Scientist: The target is 3-hydroxyacyl-[acyl-carrier-protein] dehydratase FabZ: MNEINLDYNQILNLIPHRLPFLLIDKVENLIPDKSAIGIKSVTATEPHFAGHFPNYPVMPGVLIVEAMAQTAGCLVSYTEGYGTKKSSDGKLVYFASIDSAKFRKPVRPGEILNLHIEKLRGRGSLWKFSGYAKVNNQTVAECVFSAMIVDAGK

The starting minibinder is: SPSYPTRMVQHLFGLVRLLVKAPGADLDELADFVAGLKRLMERNPSLMTPEDWREVDEAARAVREAQAQ

Predicted structure:
Amino acid sequence: MNEINLDYNQILNLIPHRLPFLLIDKVENLIPDKSAIGIKSVTATEPHFAGHFPNYPVMPGVLIVEAMAQTAGCLVSYTEGYGTKKSSDGKLVYFASIDSAKFRKPVRPGEILNLHIEKLRGRGSLWKFSGYAKVNNQTVAECVFSAMIVDAGK
Amino acid sequence: SPSYPTRMVQHLFGLVRLLVKAPGADLDELADFVAGLKRLMERNPSLMTPEDWREVDEAARAVREAQAQ
């Protein structure tokens, strides 16, 4: 019963990402300061790289990691009261390092990514996350990354 | 100020350079990603700066160097 779900409009208040590079559609099961699940519907019409591969479209691993970071941005921004406060621009996310990344299965149009993000550590603006992406309850990608997450507002 | 597409391009190439160093990276897939994003930039050149084109070249070089190890 402690599940928090964020629709697309709420995401727009939590992070500054916008189309075509805002990748997540909603966030489910957000537990403040702990974890969240970003949801991404992968569609054939997305502009990311019509040339990645014209007869074999596959979502790039780089963008799966980016979608994990956007989910983490929502988790942090929501945890710190952004999105529930007026006049907030949300959080900016800057990758600091990637400890590991594994891409186990290709992700294709018609599939739905479930981007599971767990906070491992957070101190000031420096945060570390464990992420894994699932399609049909099978893990397709994993990443452990650190990011600087700072206020977007000025 | 820089447009959102320009800043996002630089962000993604920075992520490529971090992923090239990560254990388990698929270097061929990273090379394909850089090539694909370059083609997208070529379709929309008015949105790109000289710095963006340098970032593409640097990311491509980083991937090639890692592949050659």
């Amino acid at each position: 019963m402690n599940e928090i779900n964020l629709d697309y409009n709420q995401i727009l208040n939590l992070i500054p990402h916008r189309l075509p590079f805002l990748l997540i559609d909603k966030v489910e099961n957000l537990i403040p300061d702990k974890s969240a699940i970003g949801i991404k519907s992968v569609t054939a019409t997305e502009p990311h790289f019509a040339g990645h591969f014209p007869n074999y479209p596959v979502m790039p691993g780089v963008l799966i990691v980016e979608a994990m970071a956007q989910t983490a941005g929502c988790l942090v921004s929501y945890t710190e009261g952004y999105g529930t406060k007026k006049s907030s621009d949300g959080k900016l996310v800057y990758f600091a390092s990637i400890d590991s990344a594994k891409f186990r299965k290709p992700v294709r149009p018609g599939e739905i990514l479930n981007l599971h993000i767990e906070k491992l550590r957070g101190r000031g603006s420096l945060w570390k996350f464990s992420g894994y992406a699932k399609v049909n309850n099978q893990t397709v990608a994993e990443c452990v990354f650190s990011a600087m997450i700072v206020d977007a507002g000025k | 100020s820089p447009s959102y597409p320009t800043r996002m391009v630089q962000h993604l190439f920075g992520l490529v350079r971090l992923l090239v160093k990560a254990p388990g990276a698929d270097l061929d897939e990273l090379a394909d990603f850089v090539a694909g994003l370059k083609r997208l930039m070529e379709r929309n050149p008015s949105l790109m700066t000289p710095e963006d084109w340098r970032e593409v070249d640097e990311a491509a070089r980083a991937v090639r160097e890692a592949q050659a190890q």

All structures and outcomes here are computed predictions, untested by experiment.

Binder Glu55, in helix 3, has no steady target contact. Is E55S an improvement?

Colleague: Yes, a predicted improvement, and this design becomes the parent. Ser55 makes no steady contact either, so the contacts don't explain the gain.

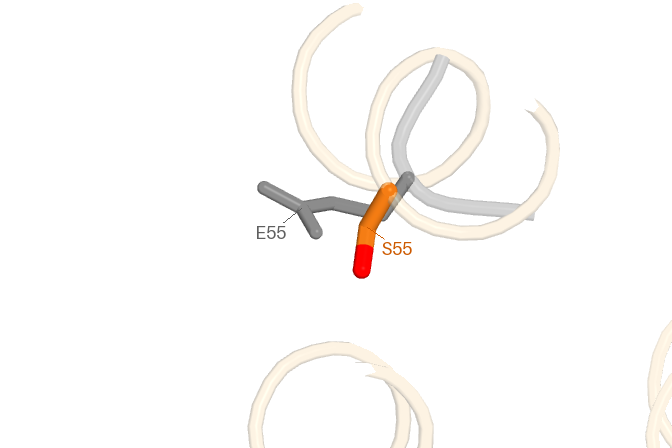
E55S, with the old side chain gray and the new orange; target residues, blue in other close-ups, are too distant to draw. Each close-up shows one of several predicted models, with close polar atoms joined by dashes; the text counts only contacts that most of the models share.

Scientist: Binder Leu18 in helix 1 rests on target Phe95, Ala96 and Ser97. In helix 2, Phe33 covers target Pro60, Val62 and Leu63, and Leu40 grazes target Pro47 and Gly51. What happens to affinity with L18R, F33L and L40Y?

Colleague: Predicted affinity falls sharply, and no reliable bound structure emerges. Disrupted hydrophobic packing is plausible, but no single change can be blamed.

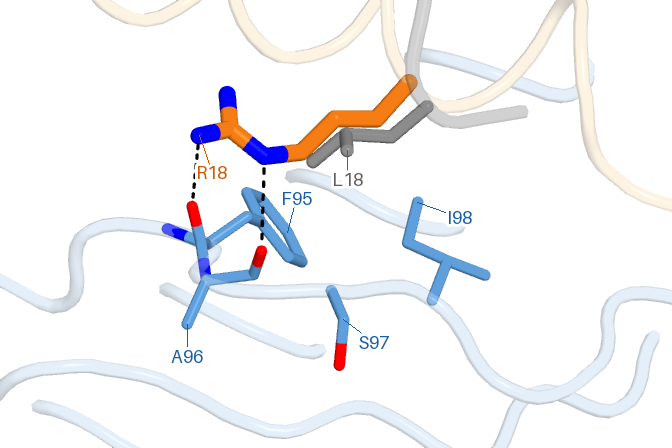
L18R beside target Phe95, Ala96, Ser97 and Ile98.

Scientist: Binder Arg39 in helix 2 brushes target Gly51 and Phe53. Is binding worse or better with R39Q?

Colleague: Neither; predicted binding is about unchanged, so the parent stays. Gln39 has no steady contact, suggesting that light touch contributes little.

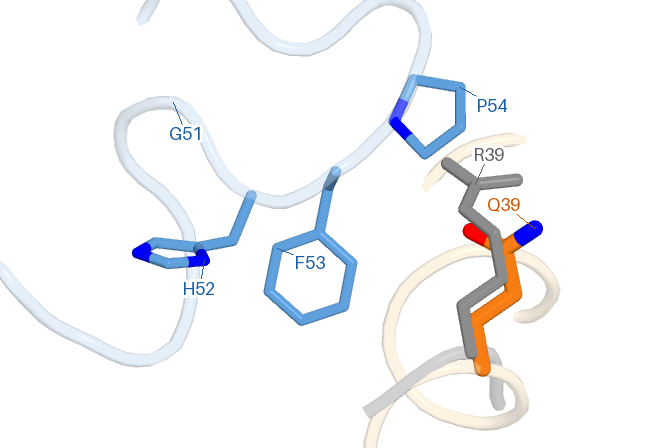
R39Q near target Gly51, His52 and Phe53.

Scientist: Consider E29L, in helix 2, where binder Glu29 hydrogen-bonds to the backbone of target Gly61. Does it raise, lower or preserve binding?

Colleague: It greatly lowers predicted binding. Leu29 has no lasting contact, although binder Ala25 and Arg39 gain hydrogen bonds to the target backbone. A greasy side chain may be unsuited to this polar spot.

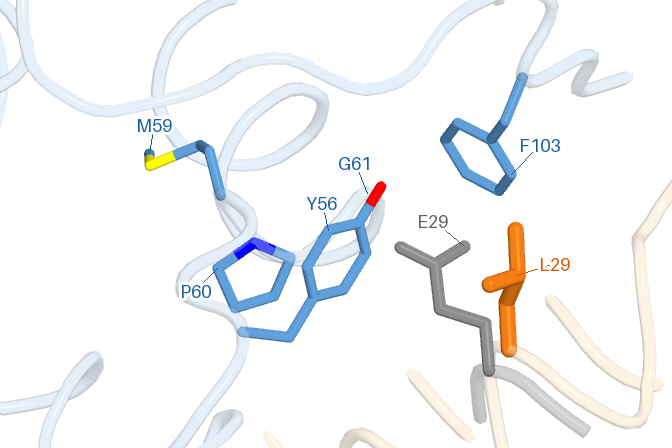
E29L near target Met59, Pro60 and Gly61.

Scientist: In binder helix 1, Thr6 has no steady contact and Met8 touches target Phe21; loop residue Pro23 shares a backbone hydrogen bond with target Ala101. Would you expect T6D, M8R and P23G to help?

Colleague: Yes, they should help, and all three carry forward. Arg8 reaches target His17 as well as Phe21. Gly23 loses the backbone bond, but binder Leu19 and Ala25 gain target Phe103, and binder Leu37 meets Phe21. A more flexible loop may let the binder settle better, though the changes aren't separated.

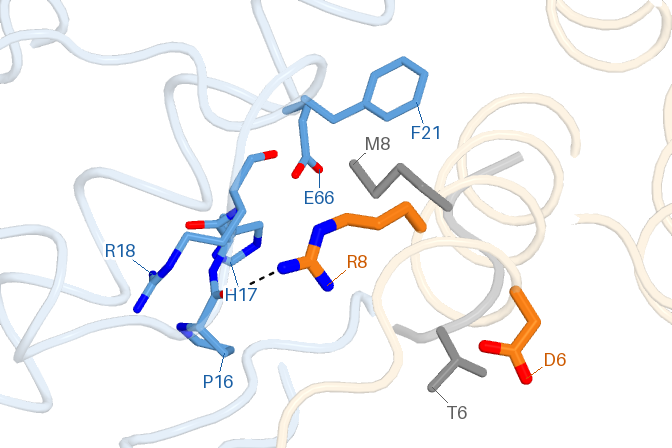
M8R and T6D with target His17, Phe21 and Glu66.

Scientist: Binder Leu15 in helix 1 nestles among target Val62, Val65, Glu66 and Phe95. Is L15F an improvement over the parent?

Colleague: No, it's predicted to be a large step backward. Phe15 reaches target Ala69 and Ile98 but leaves Val62, and binder Arg8, His11 and Val16 lose packing. The ring is probably too bulky for the helix to seat properly.

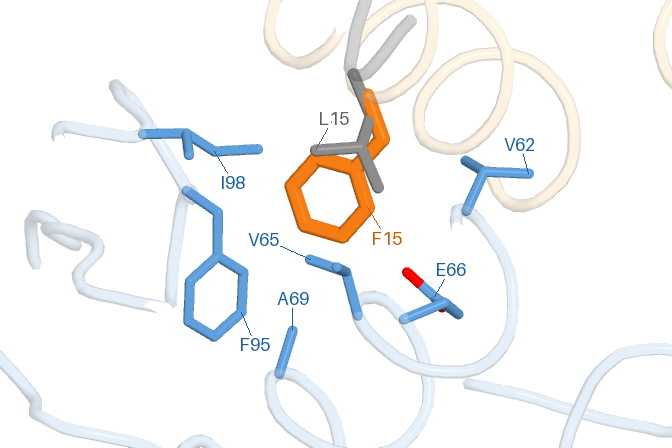
L15F among target Val62, Val65, Ala69 and Phe95.

Scientist: Binder Leu19 in helix 1 touches target Val62, Ile98 and Phe103. In helix 2, Asp32 grazes target Phe53 and Phe33 covers target Pro60, Val62 and Leu63. What happens to affinity with L19S, D32L and F33V?

Colleague: Computed affinity falls steeply, with no trustworthy placement of the binder. Shrinking two hydrophobic side chains around target Val62 is a likely cause.

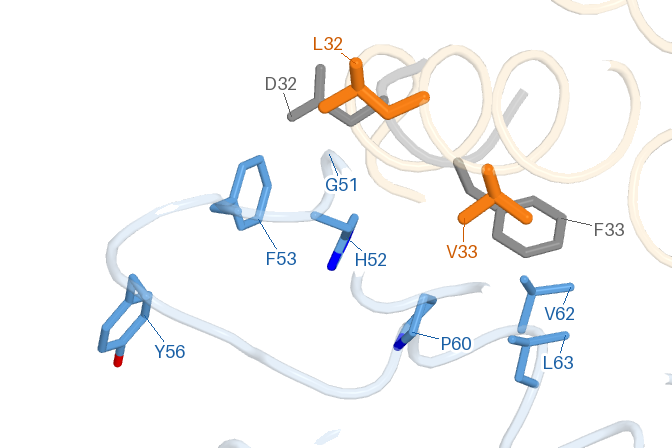
F33V and D32L near target Phe53, Pro60, Val62 and Leu63.

Scientist: Binder loop residue Ala25 touches target Phe103, while Pro2, near the N-terminus, and Arg43, in helix 2, lack steady contacts. Is binding worse or better with P2V, A25R and R43K?

Colleague: Worse, by prediction. Arg25 still touches Phe103 and the other two stay unengaged, so the contacts offer no explanation.

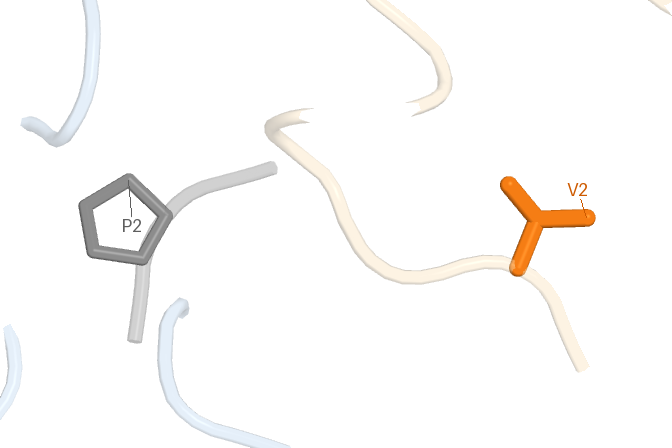
P2V, with the old binder overlaid on the new pose and no target residue close enough to draw.

Scientist: Consider L12I, L19A and E29P. Binder Leu12 in helix 1 meets target Phe21, Leu63 and Glu66; binder Leu19 meets target Val62, Ile98 and Phe103; binder Glu29 bonds to target Gly61. Is binding raised, lowered or preserved?

Colleague: Greatly lowered in the model, which finds no convincing complex. Alanine probably sacrifices packing, while beta-branched isoleucine and rigid proline may strain their helices.

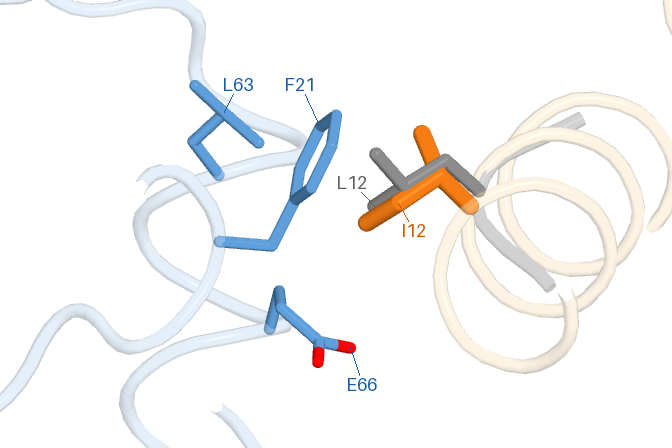
L12I beside target Phe21, Leu63 and Glu66.

Scientist: Binder Arg8 lies against target His17 and Phe21. Would you expect R8I to help?

Colleague: No, predicted engagement seems unaffected, and Arg8 stays. Ile8 keeps only Phe21, suggesting that nonpolar contact with that ring suffices.

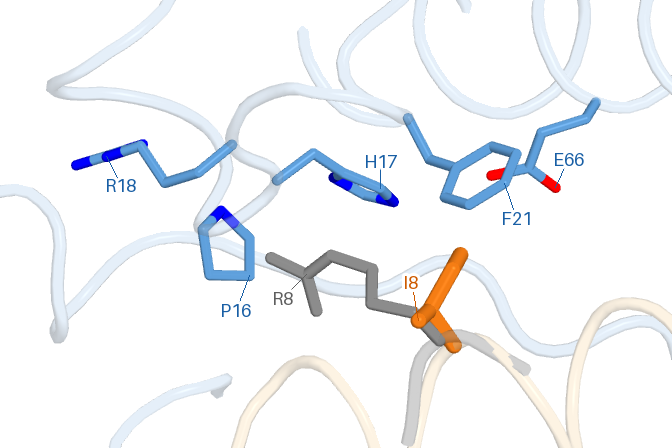
R8I near target His17, Phe21 and Glu66.

Scientist: The binder's terminal Ser1 has no steady contact. In helix 2, Phe33 covers target Pro60, Val62 and Leu63, and Leu37 touches target Phe21. Is the design with S1H, F33L and L37F an improvement?

Colleague: No, it's a big predicted step backward. Leu33 misses target Leu63, while His1 and Phe37 make no steady contact. Binder Leu12 trades target Phe21, Leu63 and Glu66 for Val62. Together, the helix 2 changes may shift how helix 1 sits.

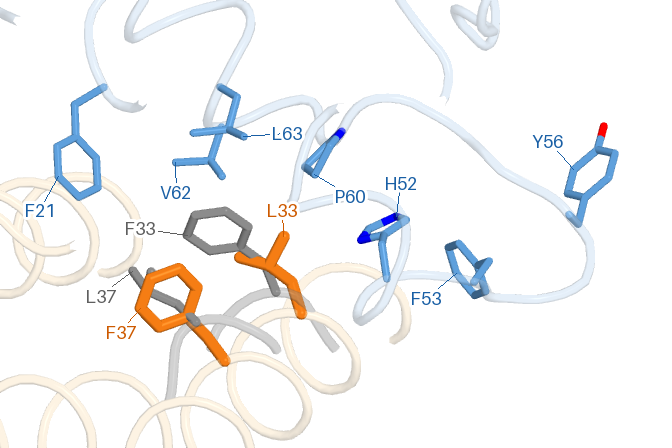
F33L and L37F near target Phe21, Pro60, Val62 and Leu63.

Scientist: Binder Pro5 in helix 1 and Pro45 in helix 2 lack steady contacts, and Leu40 skims target Phe21. What happens to affinity with P5E, L40Y and P45A?

Colleague: Predicted affinity rises, making this the parent. Glu5 touches target Arg18, and Tyr40 lies on target Pro20 and Phe21, while binder Leu37 leaves Phe21. Aromatic packing or removing helical prolines could each contribute. L40Y also appears in an earlier, much poorer design, so a combination can't settle the worth of one change.

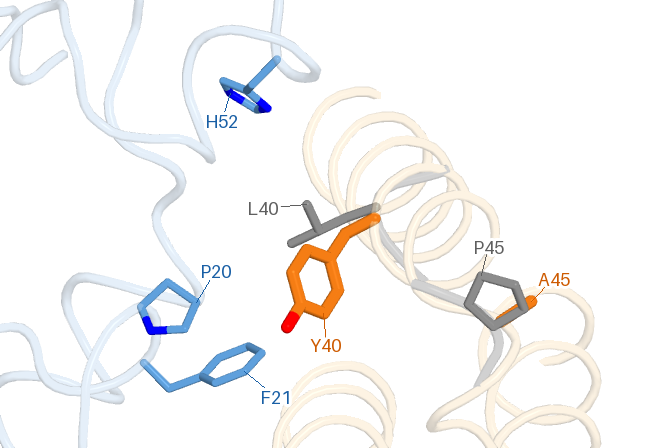
L40Y and P45A with target Pro20, Phe21 and His52.

Scientist: Binder Glu29 now touches target His52 besides bonding to Gly61. Is binding worse or better with E29R?

Colleague: Neither, in the prediction, so Glu29 stays. Arg29 merely brushes target Phe53. The Gly61 bond thus looks dispensable; given leucine's result, polarity may matter more.

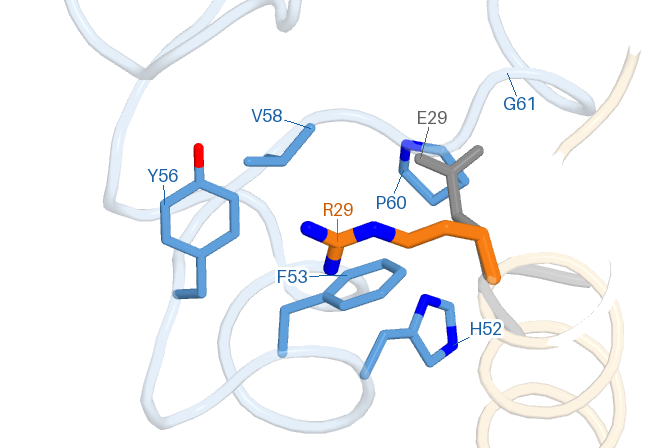
E29R near target His52, Phe53 and Gly61.

Scientist: Consider L12K, L18K and G24Y. Binder Leu12 touches target Phe21 and Glu66; binder Leu18 touches target Phe95, Ser97 and Ile98; binder loop residue Gly24 grazes target Ala101 and Phe103. Do they raise, lower or preserve binding?

Colleague: They lower predicted binding drastically, leaving no dependable bound structure. Pressing charges against largely hydrophobic surfaces is probably costly, though the tyrosine may contribute.

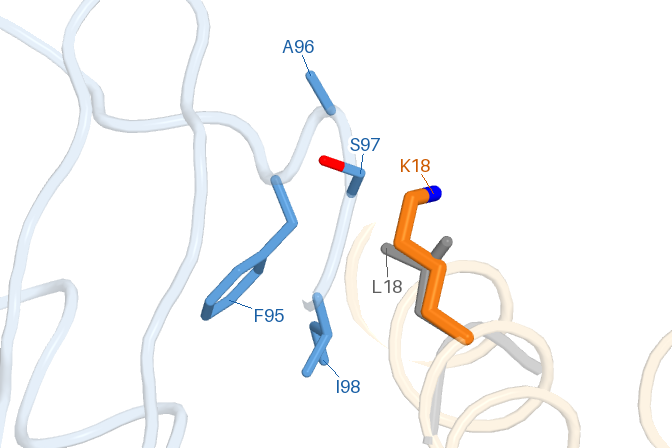
L18K beside target Phe95, Ser97 and Ile98.

Scientist: Binder Asp52 in helix 3 has no steady target contact. Would you expect D52A to help?

Colleague: Yes, it's predicted to help, and it carries forward. Ala52 is also unengaged. Elsewhere, binder Tyr4 bonds to target Arg18's backbone, binder Val9 gains target Phe21, and binder Glu29 gains target Pro60, while contacts with target Leu92 and Pro20 disappear. The effect is presumably indirect, perhaps through alanine's preference for helices.

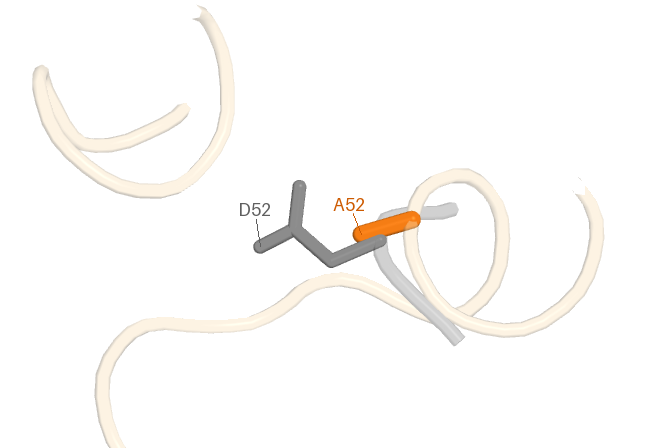
D52A, with no target residue near enough to draw.

Scientist: Besides that backbone bond, binder Tyr4 in helix 1 rests on target His17 and Phe21. Is Y4H an improvement?

Colleague: No, it's predicted to be on par, and Tyr4 stays. His4 keeps His17 and the bond but loses Phe21. Binder Glu5 and Tyr40 pick up target Phe21 and Pro20 respectively, perhaps compensating.

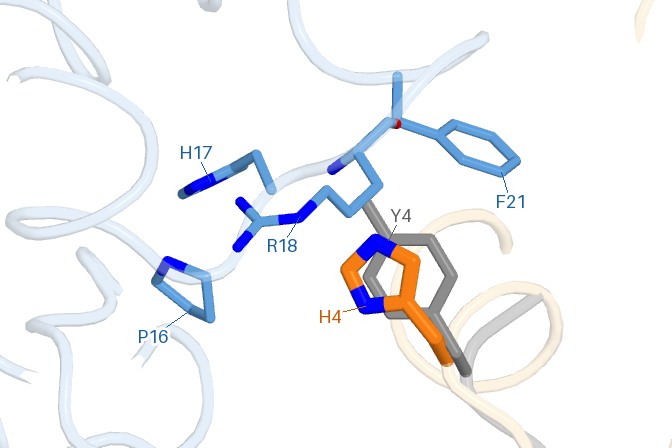
Y4H near target His17, Arg18 and Phe21.

Scientist: Binder Leu15 still sits among target Val62, Val65, Glu66 and Phe95. What happens to affinity with L15H?

Colleague: Modelled affinity falls sharply. His15 keeps Phe95 and hydrogen-bonds to Glu66 but loses both valines, while binder His11 loses its own Glu66 bond and Phe95 contact. The new bond apparently just replaces another, at the cost of hydrophobic packing.

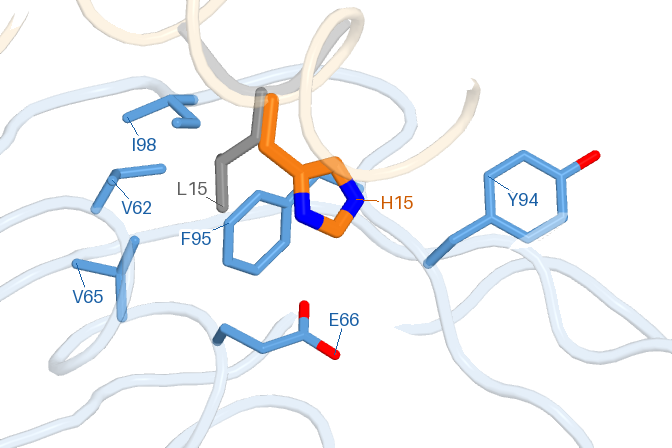
L15H among target Val62, Val65, Glu66 and Phe95.

Scientist: Consider E29D, with binder Glu29 touching target Pro60 and bonding to Gly61. Does it raise, lower or preserve binding?

Colleague: It preserves predicted binding, and the parent stays. Asp29 loses Pro60 but keeps the bond, consistent with this position accepting varied polar side chains.

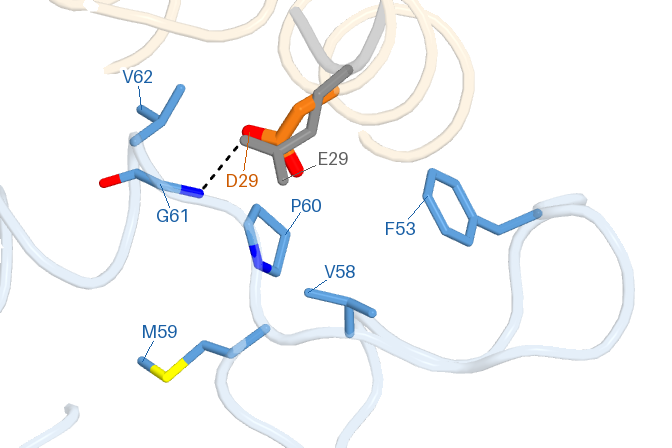
E29D near target Pro60, Gly61 and Val62.

Scientist: Binder Glu5 now only grazes target Phe21. Is binding worse or better with the reversion E5P?

Colleague: Neither; predicted binding is about the same, and Glu5 stays. Pro5 rests on Phe21. This hints that the earlier gain owes more to L40Y or P45A.

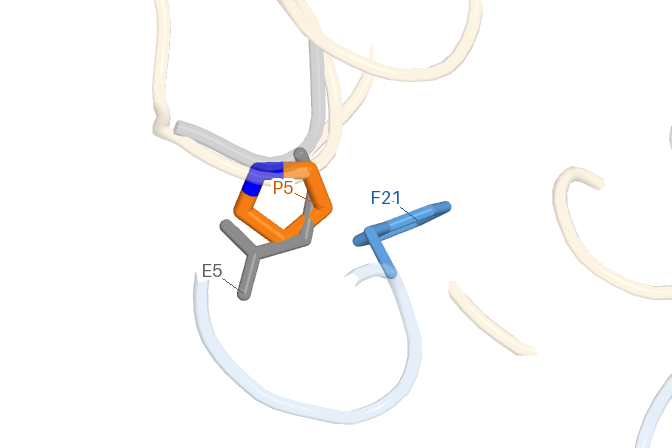
E5P beside target Phe21.

Scientist: Which design is best overall?

Colleague: The one carrying P5E, T6D, M8R, P23G, L40Y, P45A, D52A and E55S. It has a confidently modelled interface and is predicted to bind far better than the start: SPSYEDRRVQHLFGLVRLLVKAGGADLDELADFVAGLKRYMERNASLMTPEAWRSVDEAARAVREAQAQ

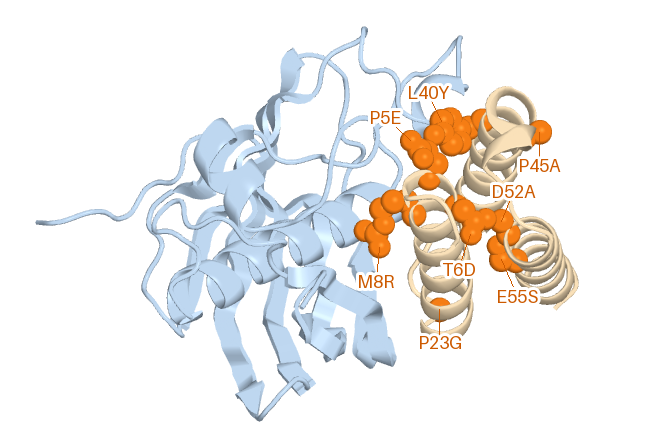
The final complex, with the target pale blue, the binder pale orange and side chains that differ from the start as orange spheres.

Scientist: What does this target want from a binder?

Colleague: The predictions favor a hydrophobic face of binder Leu12, Leu15, Leu18, Leu19 and Phe33, spanning target Phe21, the Val62 helix and the strand bearing Phe95 and Ile98. The evidence is clearest at position 15, where leucine beats both a bulkier ring and a polar one; the others are only changed in combination.

Around that face, binder His11 and Arg8 pair with target Glu66, and binder Tyr40 rests on target Phe21. The rim looks more forgiving: binder position 4 accepts tyrosine or histidine, 8 arginine or isoleucine, and 29 glutamate, aspartate or arginine. Away from the interface, Ala52 and Ser55 are favored over the binder's original acids. The predictions argue against leucine at 29, and against shrinking, crowding or charging the hydrophobic face.